Designing a minibinder against an ABM domain-containing protein from Bacilli

The starting design is a 94-residue minibinder that lays its third and fourth helices against an ABM domain-containing protein from Bacilli.

Target sequence: MIRVDFLYKVKTSDLPQMMKKFEESIQAEFQSTPSNVKIEMAFYKENETTLISLNIYYNSEKDYELRTKFERSQQGWLNIWFKENDIFELVSQNVFFVQ

Starting binder: DDDDDDDDDDDDEVIAELIEFAREIMNGEATEEELEEFLERYGGSPGAQAMMVILQILFFLRDLLRENADDPEMSAILMEVMNDLYEELMRLAQ

Predicted complex (target, then binder):
Amino acid sequence: MIRVDFLYKVKTSDLPQMMKKFEESIQAEFQSTPSNVKIEMAFYKENETTLISLNIYYNSEKDYELRTKFERSQQGWLNIWFKENDIFELVSQNVFFVQ
Amino acid sequence: DDDDDDDDDDDDEVIAELIEFAREIMNGEATEEELEEFLERYGGSPGAQAMMVILQILFFLRDLLRENADDPEMSAILMEVMNDLYEELMRLAQ
Repeated sequence: MIRVDFLYKVKTSDLPQMMKKFEESIQAEFQSTPSNVKIEMAFYKENETTLISLNIYYNSEKDYELRTKFERSQQGWLNIWFKENDIFELVSQNVFFVQ
Repeated sequence: DDDDDDDDDDDDEVIAELIEFAREIMNGEATEEELEEFLERYGGSPGAQAMMVILQILFFLRDLLRENADDPEMSAILMEVMNDLYEELMRLAQ
């Protein structure tokens, strides 16, 4: 089992738009091969900036790679997450092995 | 032929509890302790992870709405997003 930790940074005033991105990301067209065992979200608001921790559990690195490839093969996914000059910064992305 | 219906019945219990808790969030009555207990009981439920994500986002937005009660523009945006999320939750629950 692995956990992939995403850390996002966003202006607090842009949080509603950021939450809309997460809502769009869970739509059925992106779920055709669900490999997510569990999803955890946490928020840390610091003045005008908010940090968002998104931790996603997969059964294996292979499941993570297959899910990521499936998502990125779709223009709808690219329009959500790979816009130029978007509202968020991906501060870090790390893969952890879970016992 | 359809053990899937039995699995759907178990998911139907989790879905029913999710809908009820989401209503408590929208009404402003849900507590952080209640969310923690809910996630401990149901948070690993197969087939409900998308709805669990929505529930956690709704709870965060409800708290943010409270913190921004004196900002009408932000409050309107937050309420619109919360309503959209609640409608998506109800669509997933069908």

Binder helix 3 lies across the target's helical Leu15, Met19, Phe22 and Ile26 and its strand residues Ile39, Met41 and Phe43. Helix 4 follows the target helix past Pro16, Lys20 and Glu23. All structures and binding changes here are computed, and none has been confirmed by measurement. Mutated residues always belong to the binder, and the residues they contact to the target.

We begin with Ala50Arg/Ile57Tyr in helix 3, where Ala50 touches Ile26, and Ile57 touches Met19, Phe22 and Met41. With both in the sequence, predicted affinity rises, and this becomes the running best. In a shifted pose, Arg50 hydrogen-bonds to Gln27 and the Ile26 backbone, while Tyr57 spans Phe22, Ile26, Ile39 and Met41. Polar anchoring and fuller packing could both contribute.

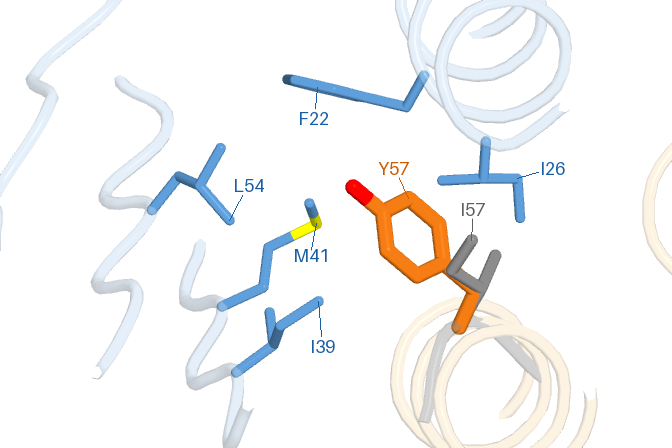
Ile57Tyr by target Phe22, Ile26, Ile39 and Met41, with the old binder overlaid on the new pose (old side chain gray, new orange, target blue). Here and below, any dashes link polar atoms that lie close in one sampled model; some don't hold up in repeat predictions, and the text doesn't count them.

Leu78Trp replaces a helix 4 leucine resting on Pro16. The computed verdict is a badly impaired binder. No reliable pose emerges, so I can only suspect that the indole is too bulky here.

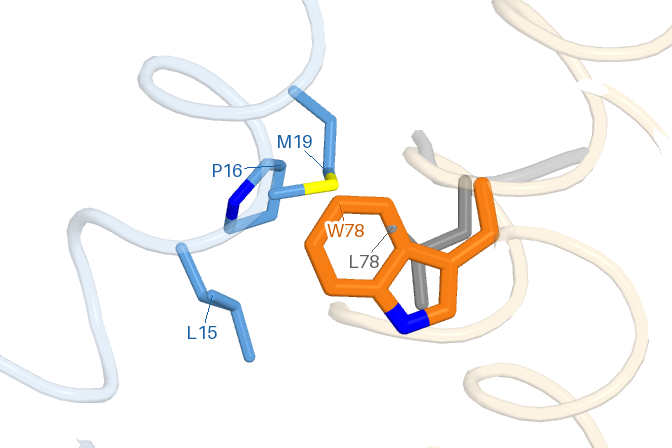
Leu78Trp overlaid on the earlier pose, by target Leu15, Pro16 and Met19.

In Ile54Phe/Phe60Leu, the isoleucine only grazes Ile26, while the phenylalanine covers Ile39, Glu40 and Met41. Introducing the pair lowers predicted binding. Phe54 meets Ile26, but Leu60 keeps only Met41, and the pose shifts, costing binder Arg50 its backbone hydrogen bond. Either mutation could be responsible.

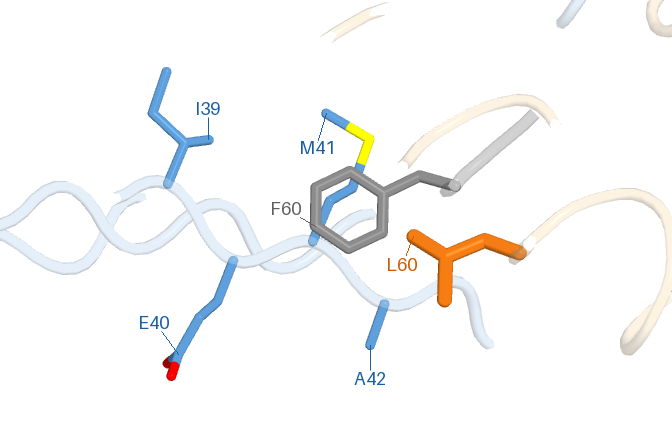
Phe60Leu by target Ile39, Glu40 and Met41.

Gln49Thr/Leu61Gln changes helix 3 residues touching Ser35 and Met19, respectively. Together they appear binding-neutral in the prediction, and the running best stays. Thr49 merely brushes the loop, while Gln61 still lies against Met19, perhaps because its methylenes can stand in for leucine.

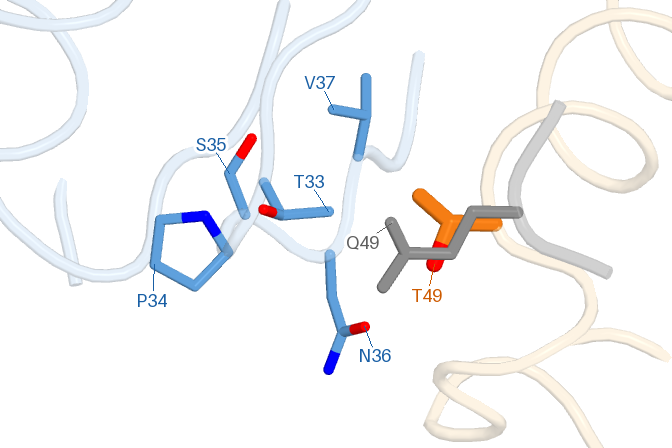
Gln49Thr by target Ser35, Asn36 and Val37.

Leu61Val/Asn68Glu alters that same Met19 contact and an asparagine scarcely touching Leu15 and Lys45. This binder is expected to hold the target less well than the running best. Glu68 forms a salt bridge with Lys45, but Val61 hardly reaches Met19, and helix 4 loses contacts with Pro16 and Glu23. The ion pair may not repay the lost packing.

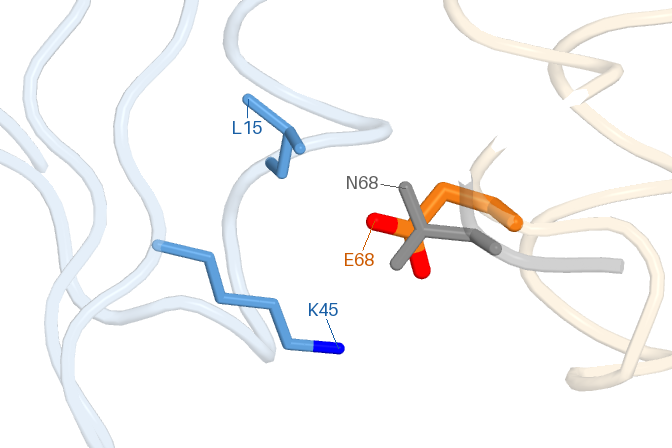
Asn68Glu by target Leu15 and Lys45.

Arg50Ile replaces the arginine that bonds to Ile26 and Gln27 and lies along Ala28 and Gln31. The variant is predicted to bind less tightly. Ile50 still touches Ala28 and Gln31, but its side chain cannot donate hydrogen bonds, which probably explains the loss.

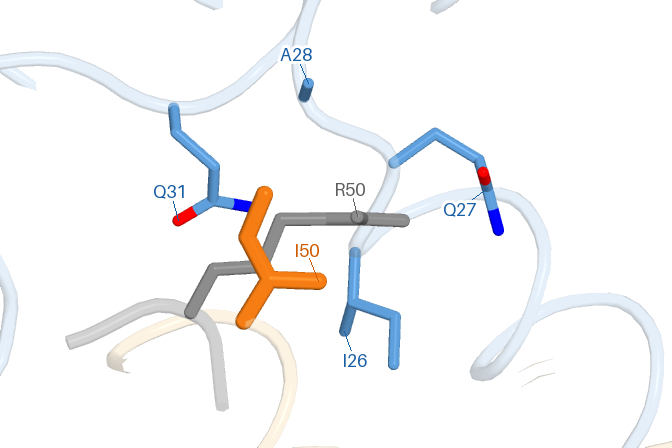
Arg50Ile by target Ile26, Gln27, Ala28 and Gln31.

Tyr57Phe removes the hydroxyl from the ring lying among Phe22, Ile26, Ile39 and Met41. Predicted affinity is essentially unchanged, and the tyrosine stays. Phe57 keeps all those partners except Ile39, suggesting that the ring does most of the work.

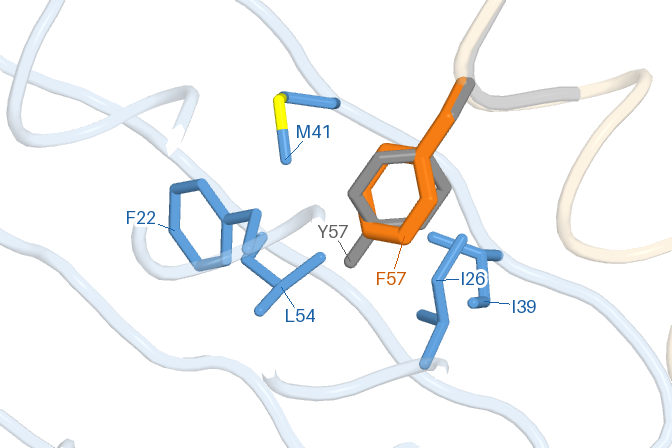
Tyr57Phe by target Phe22, Ile26, Ile39 and Met41.

Gln49Arg lengthens the side chain beside Ser35. The result is an improved binder by prediction, and the new running best. Arg49 packs against Val37 and hydrogen-bonds to its backbone, while binder Phe60 moves onto Met19, Ala42 and Phe43. Arginine's reach seems to let it fasten onto the strand.

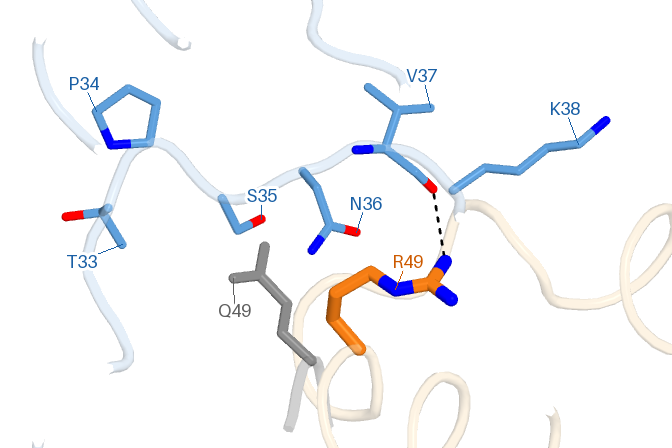
Gln49Arg by target Ser35, Asn36 and Val37.

Gln56Phe/Val81Phe replaces a glutamine hydrogen-bonded to the Ile39 backbone and a helix 4 valine touching Met19, Lys20 and Glu23. Introducing both sharply lowers modelled binding. The hydrogen bond disappears, Phe81 misses Lys20, and the pose shifts, pulling binder Phe60 off Met19, Ala42 and Phe43. Either ring might be forcing the move.

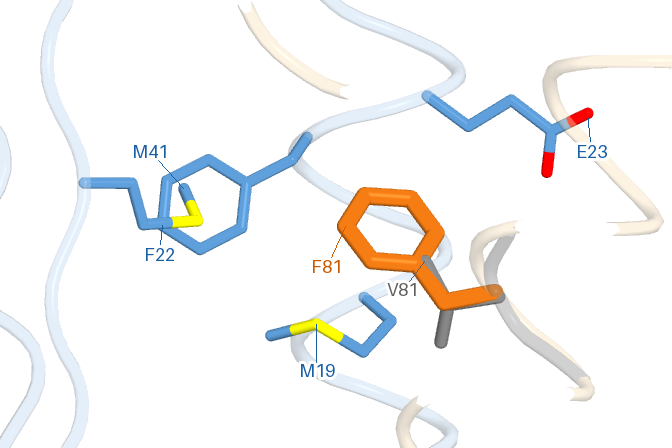
Val81Phe by target Met19, Phe22 and Glu23, with the old binder overlaid on the new pose.

Arg50Phe puts a ring where arginine bonds to the Ile26 backbone and touches Gln27, Ala28 and Gln31. On its own, it strongly disfavors predicted binding. Phe50 touches Ile26 and Gln31 without the hydrogen bond, and binder Phe60 loses Met19 and Ala42. As with isoleucine, nonpolar contact seems a poor substitute at this helix end.

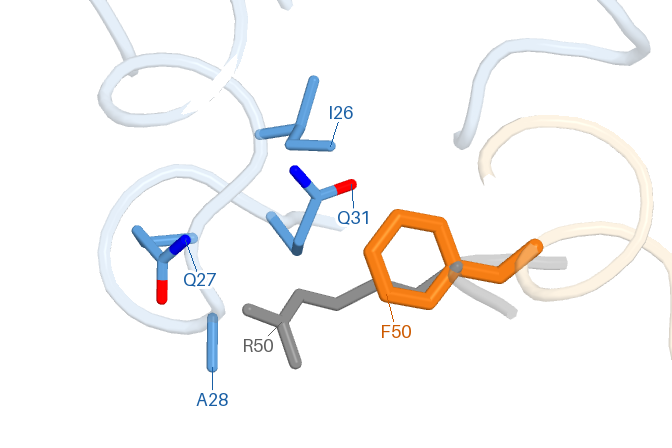
Arg50Phe by target Ile26, Gln27, Ala28 and Gln31.

Tyr57Leu/Asp84Val changes the ring between the target's helix and strand, plus an aspartate near the like-charged Glu23. This binder is expected to hold far more weakly than the running best. There is no dependable pose to inspect. Losing the ring is a plausible cause, but I cannot exclude the valine.

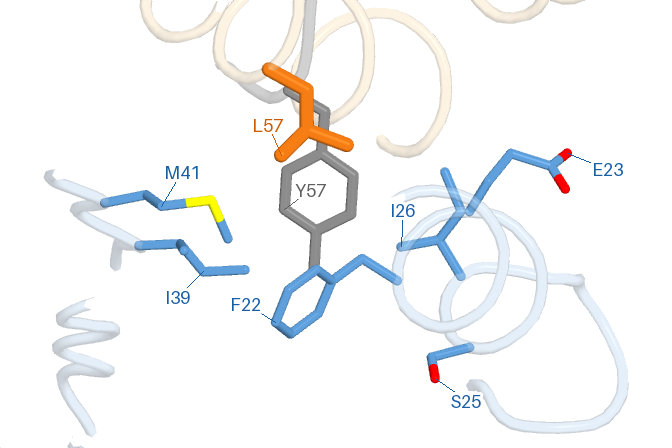
Tyr57Leu by target Phe22, Ile26, Ile39 and Met41.

Leu64Trp enlarges a helix 3 residue seated among Leu15, Met19 and Phe43. The variant binds less tightly in the prediction. Trp64 trades Met19 for the target's Thr50, the pose shifts, and binder Phe60 loses Met19, Ala42 and Phe43. The rigid indole probably cannot fit without displacing the helix.

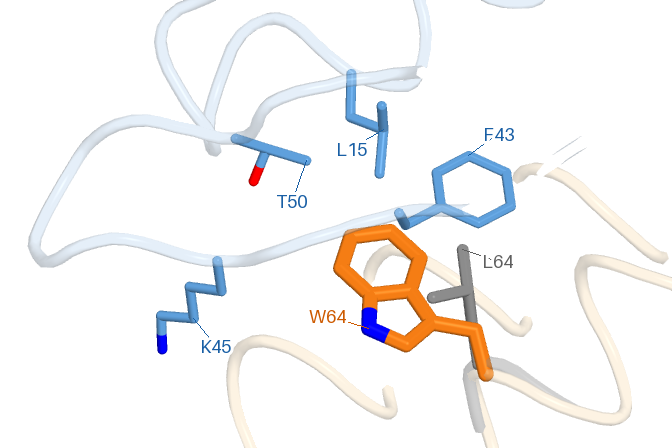
Leu64Trp by target Leu15, Phe43 and Thr50, with the old binder overlaid on the new pose.

Leu78Phe/Asp84Ser changes the leucine on Pro16 and Met19 and the aspartate near Glu23. With both present, expected affinity is about the same, and neither is kept. Phe78 adds Leu15 and Ser84 hydrogen-bonds to Glu23, but binder Leu64 loses Leu15, so gains and losses may cancel.

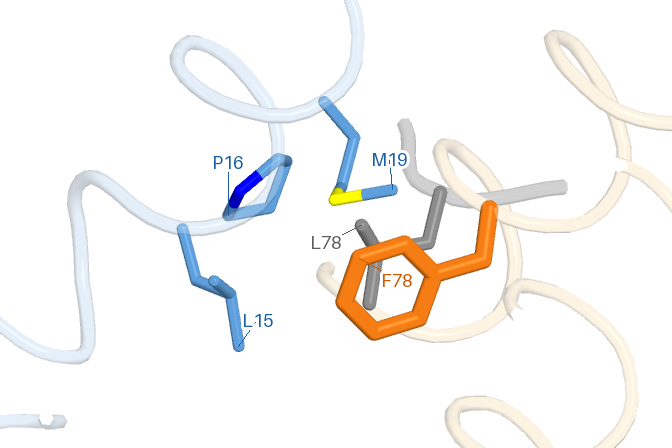
Leu78Phe by target Leu15, Pro16 and Met19.

Leu64Met revisits the site among Leu15, Met19 and Phe43. The computed verdict is a better binder, which becomes the running best. Met64 has the same partners, so the contacts explain little. Its flexible, unbranched chain may simply fit more snugly.

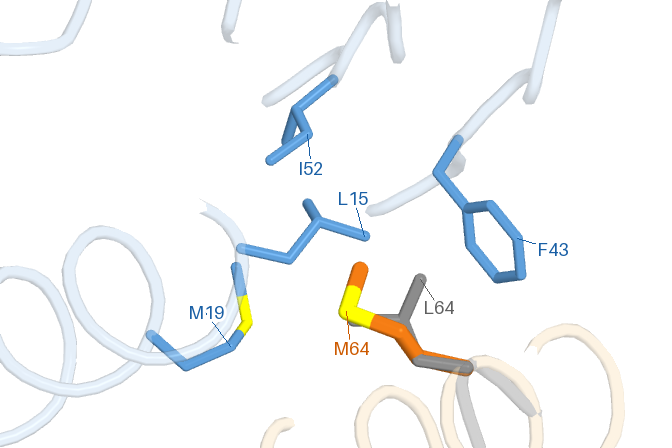
Leu64Met by target Leu15, Met19, Phe43 and Ile52.

Arg50Phe/Glu67Asp replaces the arginine bonded to Ile26 and shortens a glutamate lying against Phe43 and Lys45. Introducing them greatly reduces predicted binding. Phe50 touches only Ile26, and Asp67 makes no lasting contact. Phe50 alone was already very costly, so the aspartate's share is unclear.

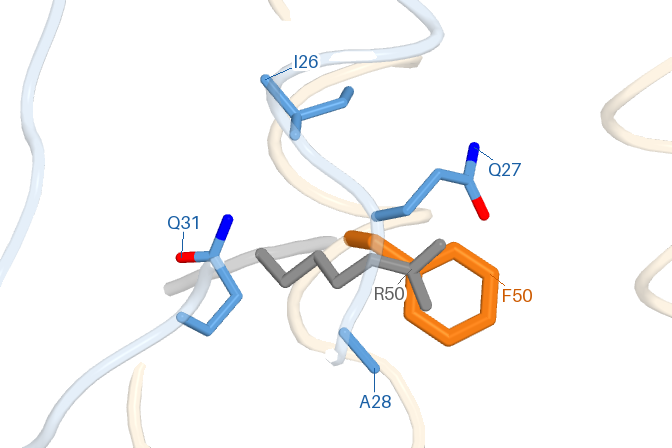
Arg50Phe by target Ile26, Gln27, Ala28 and Gln31.

Gln56Val swaps out the glutamine bonded to the Ile39 backbone. By itself, it disfavors modelled binding. Val56 still touches Ile39, but that bond is gone, as is one from binder Arg49 to Asn36. The strand's backbone apparently needs a polar partner here.

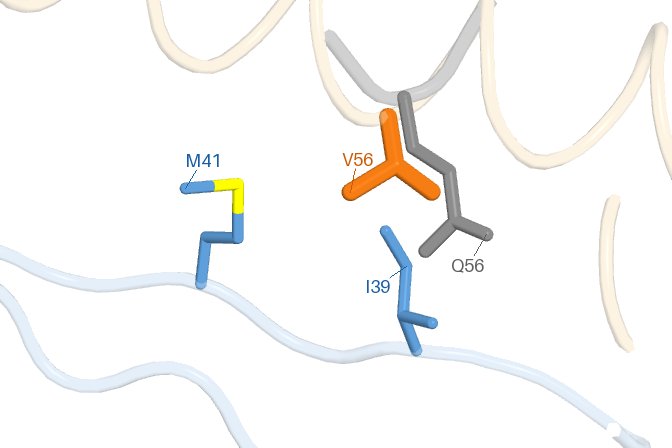
Gln56Val by target Ile39 and Met41.

Val81Ile adds one carbon to the valine now touching Met19 and Glu23. This binder is predicted to hold better than the running best and takes its place. Ile81 also reaches Lys20, and although a few contacts elsewhere lapse, the modest enlargement probably fills space against the target helix.

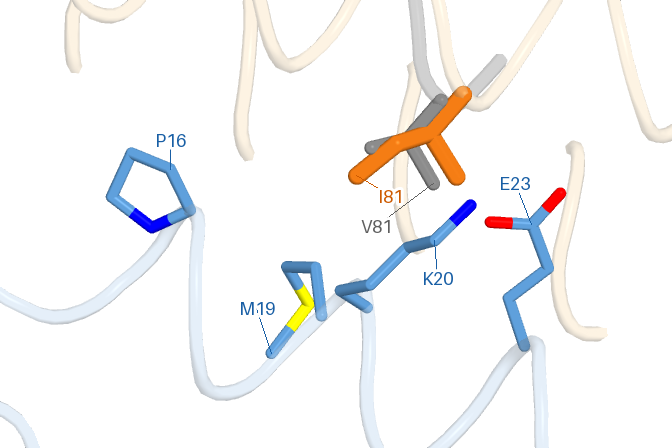
Val81Ile by target Met19, Lys20 and Glu23.

The best design overall carries Gln49Arg/Ala50Arg/Ile57Tyr/Leu64Met/Val81Ile. It has a confidently modelled interface and is predicted to bind far better than the start.

Final binder: DDDDDDDDDDDDEVIAELIEFAREIMNGEATEEELEEFLERYGGSPGARRMMVILQYLFFLRDMLRENADDPEMSAILMEIMNDLYEELMRLAQ

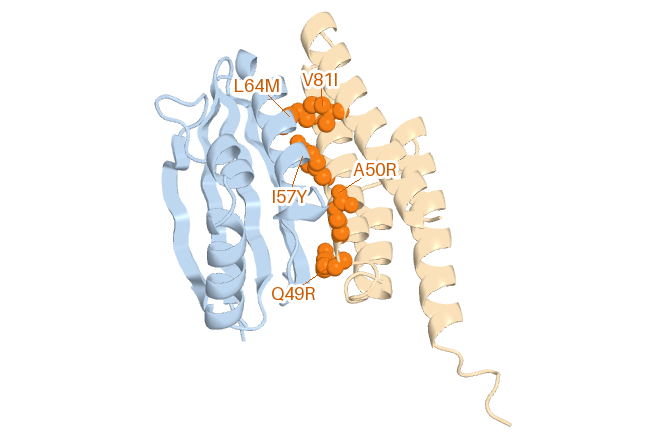
The final complex, with the target pale blue, the binder pale orange and side chains that differ from the start as orange spheres.

For this target, the predictions favor a hydrophobic center with polar anchors along its edge. At binder position 57, tyrosine or phenylalanine suits the patch around target Phe22 and Met41. Phe60 covers Met41 and Phe43, flexible methionine does best at 64, and isoleucine improves on valine at 81. The anchors are long hydrogen-bond donors aimed at the target's backbone: Arg49 to Val37, Arg50 to Ile26 and Gln56 to Ile39.

The predictions argue against nonpolar side chains at 50 and 56 and against tryptophan at 64 or 78. Shortening residues 60 and 61 also looks risky, though those losses came alongside other mutations. Designs that add a salt bridge to target Lys45 or remove the repulsion with Glu23 show no net gain, again only in paired changes.